# Side-chain swaps in a minibinder against a redoxin domain-containing protein

The target was a redoxin domain-containing protein from an Acidimicrobiia bacterium.

Target sequence: MHFPQVKGSNLERRSFTLPDDFEGKLNLVILAFWRDHQMLVDTWMPLARRLQQRNPDLVTYELPVIESRSKISQWLLDSGMRAGIPDRNVREHTITLYIDKAAFLASLGIEDETTIHTLLIDREGTVLWRTSGALDQEKEEALSDFLEPGPDTV

Starting minibinder: MDDDDDIDFTDPDDLRREIREAFRDAERYGMFPVDPDDDDLLDAAVAAVQREARRAARAASTREEFWERLADRVPPVLREILRRFARRRR

All structures and outcomes described here came from computational predictions of the binding interface, and none was measured.

## 1. Y29E and V74L

After Y29E and V74L, the binder showed a loss in predicted affinity relative to its parent, the starting design. Binder Tyr29 had rested against target Phe33 and Ile66, and binder Val74 against target Trp75, but the variant could not be placed reliably. A carboxylate probably suited the nonpolar patch less than an aromatic ring did, although either swap could have contributed. The parent was kept.

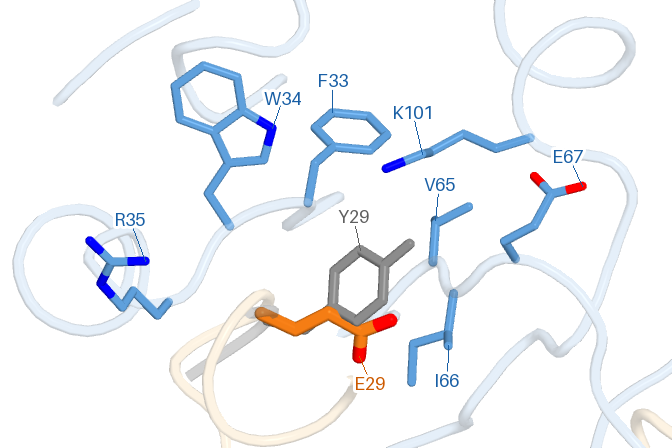
Y29E, with the variant laid onto the parent's pose, showing the old side chain in gray, the new in orange and target residues, including Phe33, Trp34 and Ile66, in blue. Each close-up shows one of several predicted models, with close polar atoms joined by dashes; a bond that most other predictions lack is treated as absent in the text.

## 2. P75I and R79K

Predicted binding after P75I and R79K was essentially unchanged, and the parent stayed. Binder Ile75 lay against target Ser79, as proline had. Binder Lys79 still touched target Ala83 but lacked arginine's hydrogen bond to its backbone. Binder Arg28 also moved clear of the like-charged target Arg69, so small losses and gains may have cancelled.

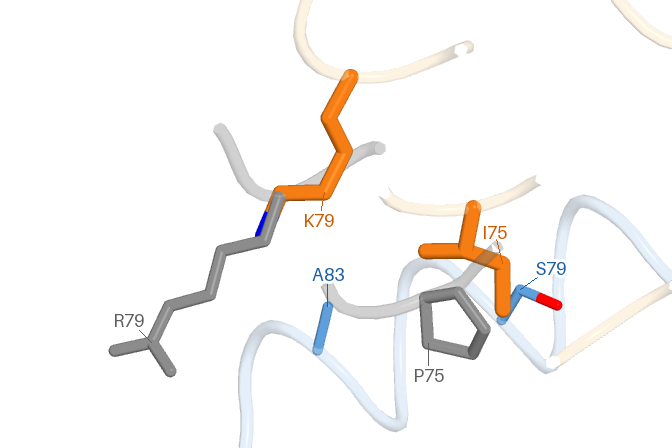
P75I and R79K beside target Ser79 and Ala83.

## 3. E18Q and A71Q

With E18Q and A71Q in place, the target was predicted to be engaged far better, and this variant became the parent. Binder Glu18 had hydrogen-bonded to target Ser70 and leaned on Ile72, whereas glutamine only grazed them. Binder Gln71 kept alanine's contact with target Trp75 and, being longer, also reached target Arg13.

The binder shifted as well. Its Ala22 traded target Leu76 for Ile72, its Phe23 met target Leu76, and its Asp25 hydrogen-bonded to target Ser73. Binder Tyr29 left target Phe33, and binder Arg28 lost a backbone hydrogen bond to target Arg35. The gain may have reflected this whole rearrangement and could not be assigned to either swap.

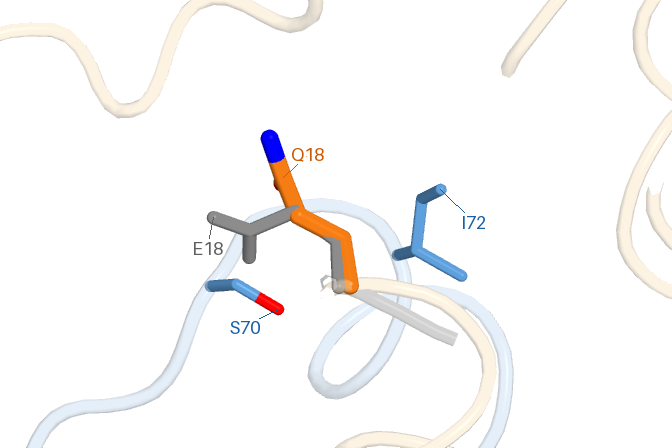
E18Q near target Ser70 and Ile72, with the old binder laid onto the new pose.

## 4. A22L and L70M

A22L and L70M yielded a far looser binder in the prediction and were discarded. Binder Ala22 had fitted against target Ile72 and Ser73, and binder Leu70 against target Trp75. No dependable arrangement emerged for the variant. Leucine may have been too bulky where a methyl group met the target helix, though the more flexible methionine could also have mattered.

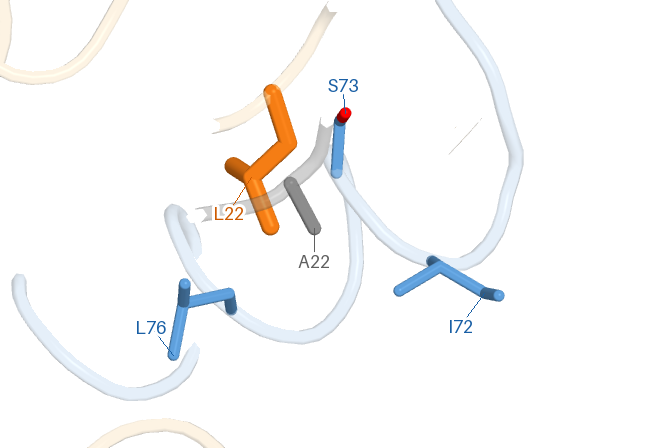
A22L beside target Ile72, Ser73 and Leu76.

## 5. F23V and L70H

The F23V and L70H variant was predicted to bind far less tightly than the parent, which was retained. Binder Phe23 had covered target Leu76, and binder Leu70 had adjoined target Trp75, but the new complex was too uncertain to interpret. Valine's shorter reach and histidine's polarity plausibly weakened this hydrophobic face.

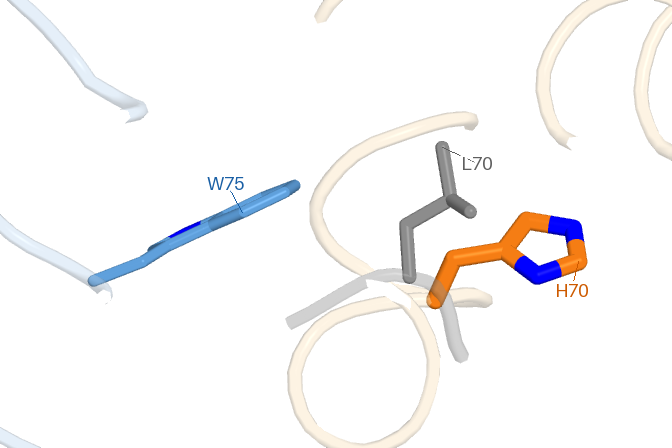
L70H next to target Trp75.

## 6. D6F and E68L

D6F and E68L were predicted to enhance affinity, and both were carried forward. Neither position held a persistent target contact before or after. Elsewhere, binder Ile7 gained contact with target Lys71, and binder Arg28 with target Trp34. Replacing acidic side chains with nonpolar ones may therefore have helped indirectly.

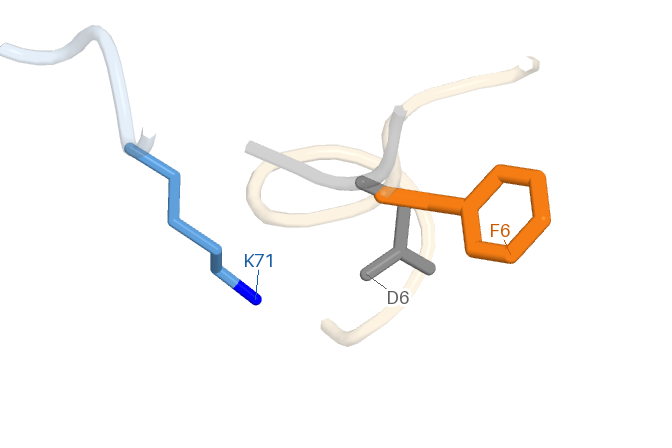
D6F with target Lys71.

## 7. R28E and P75D

After R28E and P75D, the binder lost predicted affinity, so the parent stood. Binder Arg28 had lain against target Trp34, near target Lys101. Glutamate made no lasting contact, despite a charge complementary to that lysine. Binder Asp75 hydrogen-bonded to target Ser79 but gave up proline's packing against target Trp75 and Ser79, while binder Asp25 lost its hydrogen bond to target Ser68. The new polar contact apparently did not repay these losses.

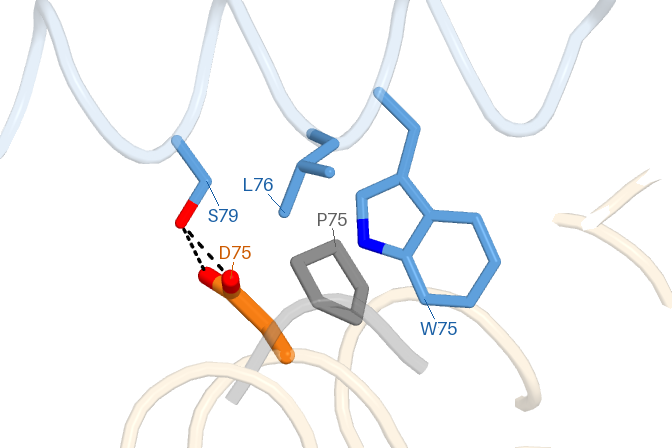
P75D beside target Trp75, Leu76 and Ser79.

## 8. R28V and V74L

Modelled binding after R28V and V74L was reduced, and neither swap was kept. Binder Val28 did not reach target Trp34, while binder Leu74 preserved valine's contact with target Trp75. As in step 7, binder Ile7, Glu21 and Asp25 lost contacts with target Lys71, Ser70 and Ser68, respectively. The repetition suggested that binder Arg28 helped to seat this parent, although it was never swapped alone.

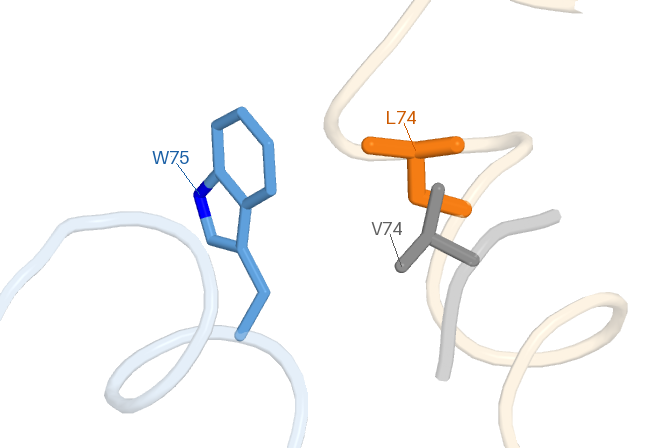
V74L next to target Trp75.

## 9. I7P, A59L and P75A

With I7P, A59L and P75A in place, the target was engaged better in the prediction, giving a new parent. Binder Pro7 kept the contact with target Ile72, while the neighboring Phe6 took over target Lys71. Binder Ala75 stayed against target Trp75 but left Ser79, and binder position 59 remained out of steady contact.

Binder Arg28 released target Trp34, showing that contact to be dispensable. Meanwhile, binder Tyr29 regained target Phe33 and formed a backbone-to-backbone hydrogen bond with target Arg35. A better-seated tyrosine was a plausible source of the gain, but no single swap could be credited.

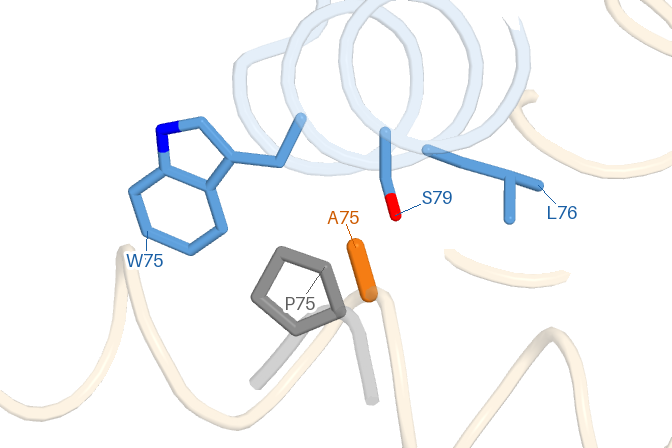
P75A beside target Trp75, Leu76 and Ser79.

## 10. M1V and R84E

M1V and R84E yielded a binder computed to be far looser and were dropped. Neither position engaged the target steadily in either design, although binder Met31 lost its contact with target Arg35. The contacts did not explain so large a decline.

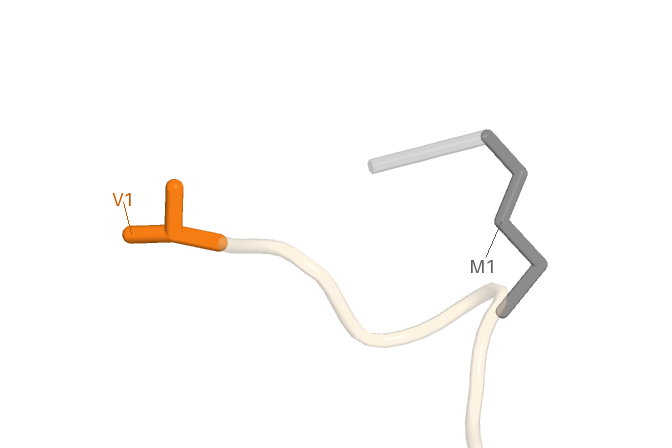
M1V, with the old binder laid onto the new pose and no target residue near enough to draw.

## 11. P7E and R79F

The P7E and R79F variant was expected to bind far less tightly and was set aside. Binder Glu7 lost proline's contact with target Ile72, and binder Phe6 left target Lys71. Binder Phe79 lay against target Leu76, Ser79 and Gly80, but its ring could not replace arginine's hydrogen bond to that serine. Either the missing bond or a charge beside the nonpolar isoleucine could have been costly.

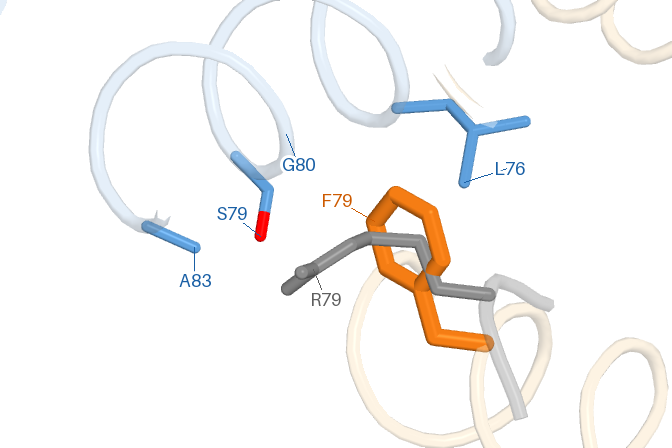
R79F with target Leu76, Ser79, Gly80 and Ala83.

## 12. P33D, D40E and R89A

P33D, D40E and R89A were predicted to reduce affinity sharply, leaving the parent in place. None of these positions had a stable target contact, yet binder Tyr29 lost both target Phe33 and its backbone bond to target Arg35. Removing a rigid proline from the nearby binder loop may have unsettled the tyrosine, though that swap was not isolated.

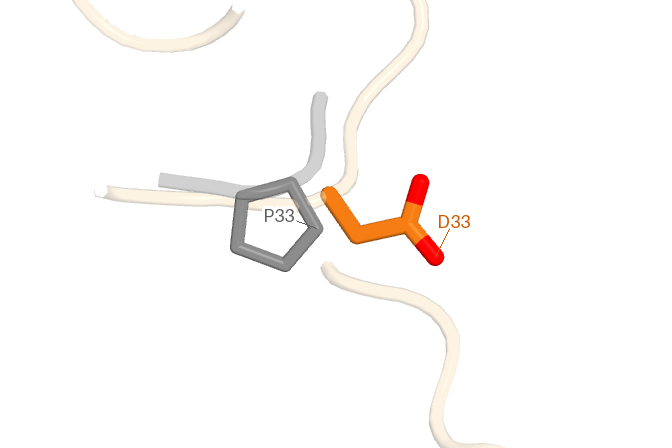
P33D, with the old binder laid onto the new pose and no target residue within drawing range.

## 13. Q50R and R83A

After Q50R and R83A, the binder showed lower predicted affinity, and the parent was kept. Both helical positions lacked lasting target contacts before and after. Binder Tyr29 nevertheless parted from target Phe33 and Trp34 and lost its backbone bond to target Arg35, suggesting an indirect effect.

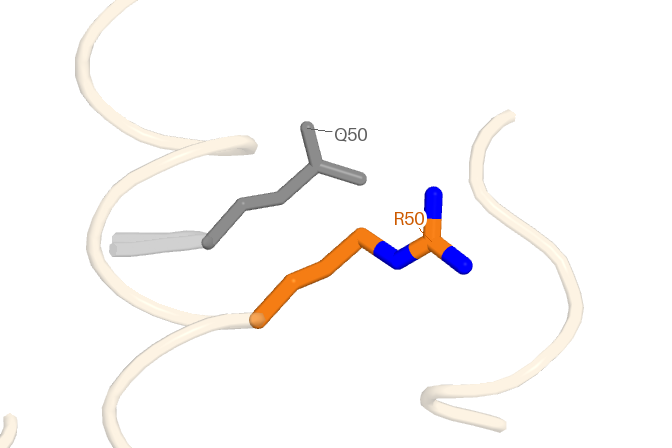
Q50R, with no target residue close enough to show.

## 14. P76A and R83A

Computed binding after P76A and R83A was greatly reduced, and the pair was rejected. Binder Pro76 had only brushed target Ser79, and neither new alanine made a steady contact. Binder Asp25 exchanged its hydrogen bond to target Ser68 for a salt bridge with target Arg69, but binder Arg28 also approached that positive charge, and binder Tyr29 left target Phe33. The proline may have mattered mainly for backbone shape, although R83A, shared with step 13, was also suspect.

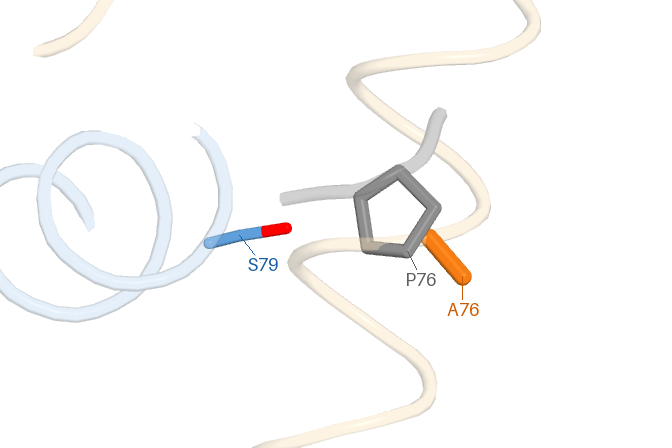
P76A near target Ser79.

## 15. D2T and R63P

With D2T and R63P in place, the target was predicted to be engaged less well, so the parent remained. Neither position touched the target consistently, but binder Tyr29 again lost its hold on target Phe33 and Arg35. Proline lacks the amide hydrogen that a helix uses for bonding and may have distorted the binder's third helix.

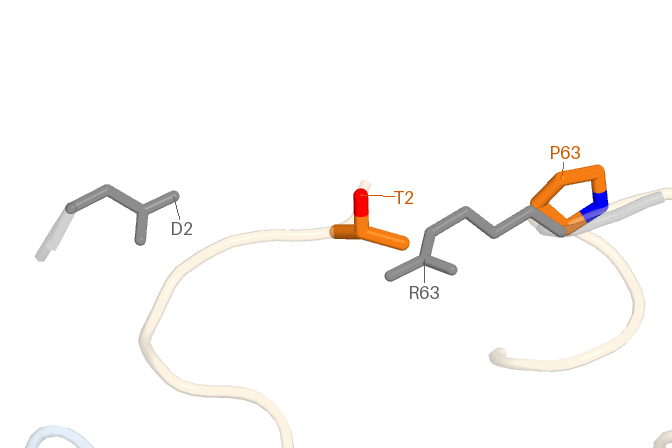
D2T and R63P, with the old binder laid onto the new pose and no target residue close enough to appear.

## What the target wants from a binder

The best design arose in step 9 and carried D6F, I7P, E18Q, A59L, E68L, A71Q and P75A. Its predicted binding was far better than that of the starting design, and its interface was modelled with confidence.

Final sequence: MDDDDFPDFTDPDDLRRQIREAFRDAERYGMFPVDPDDDDLLDAAVAAVQREARRAARLASTREEFWLRLQDRVAPVLREILRRFARRRR

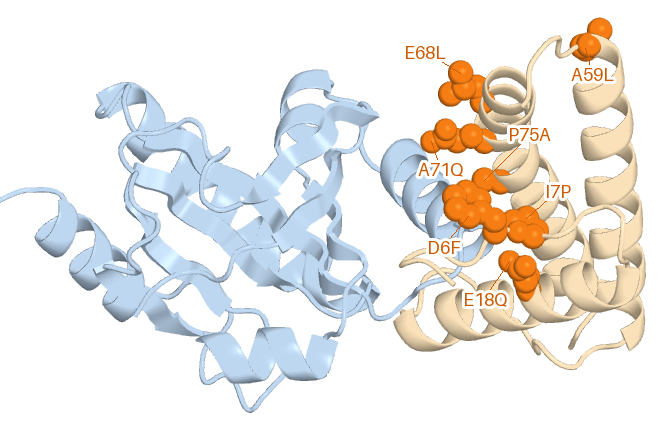
The final complex, with the target in pale blue, the binder in pale orange and side chains that differ from the start as orange spheres.

Because swaps always came in groups, preferences at single positions remained inferences. The predictions favored largely nonpolar cover for the target helix bearing Ile72, Trp75 and Leu76. On the binder, compact Pro7 and Ala22 met the isoleucine, Trp67, Val74 and Ala75 surrounded the tryptophan, and Phe23, Phe32 and Leu82 covered the leucine. The predictions also favored an aromatic residue at binder position 29, spanning target Phe33, Trp34, Arg35, Ile66, Leu77 and Met81, with binder Met31 alongside.

Polar side chains completed the preferred interface. Binder Asp25 hydrogen-bonded to target Ser68 and Ser73, and binder Arg79 to target Ser79. Target Arg13 was met by the long binder Gln71 and a salt bridge from binder Asp72.

The predictions disfavored variants with acidic residues at binder positions 7, 28, 29 or 75, added bulk at 22 or 74, a smaller residue at 23, phenylalanine at 79, or a replacement for Leu70. They also argued for care outside the interface, where swaps accompanied both gains and large losses in predicted affinity, the losses often coinciding with a dislodged binder Tyr29.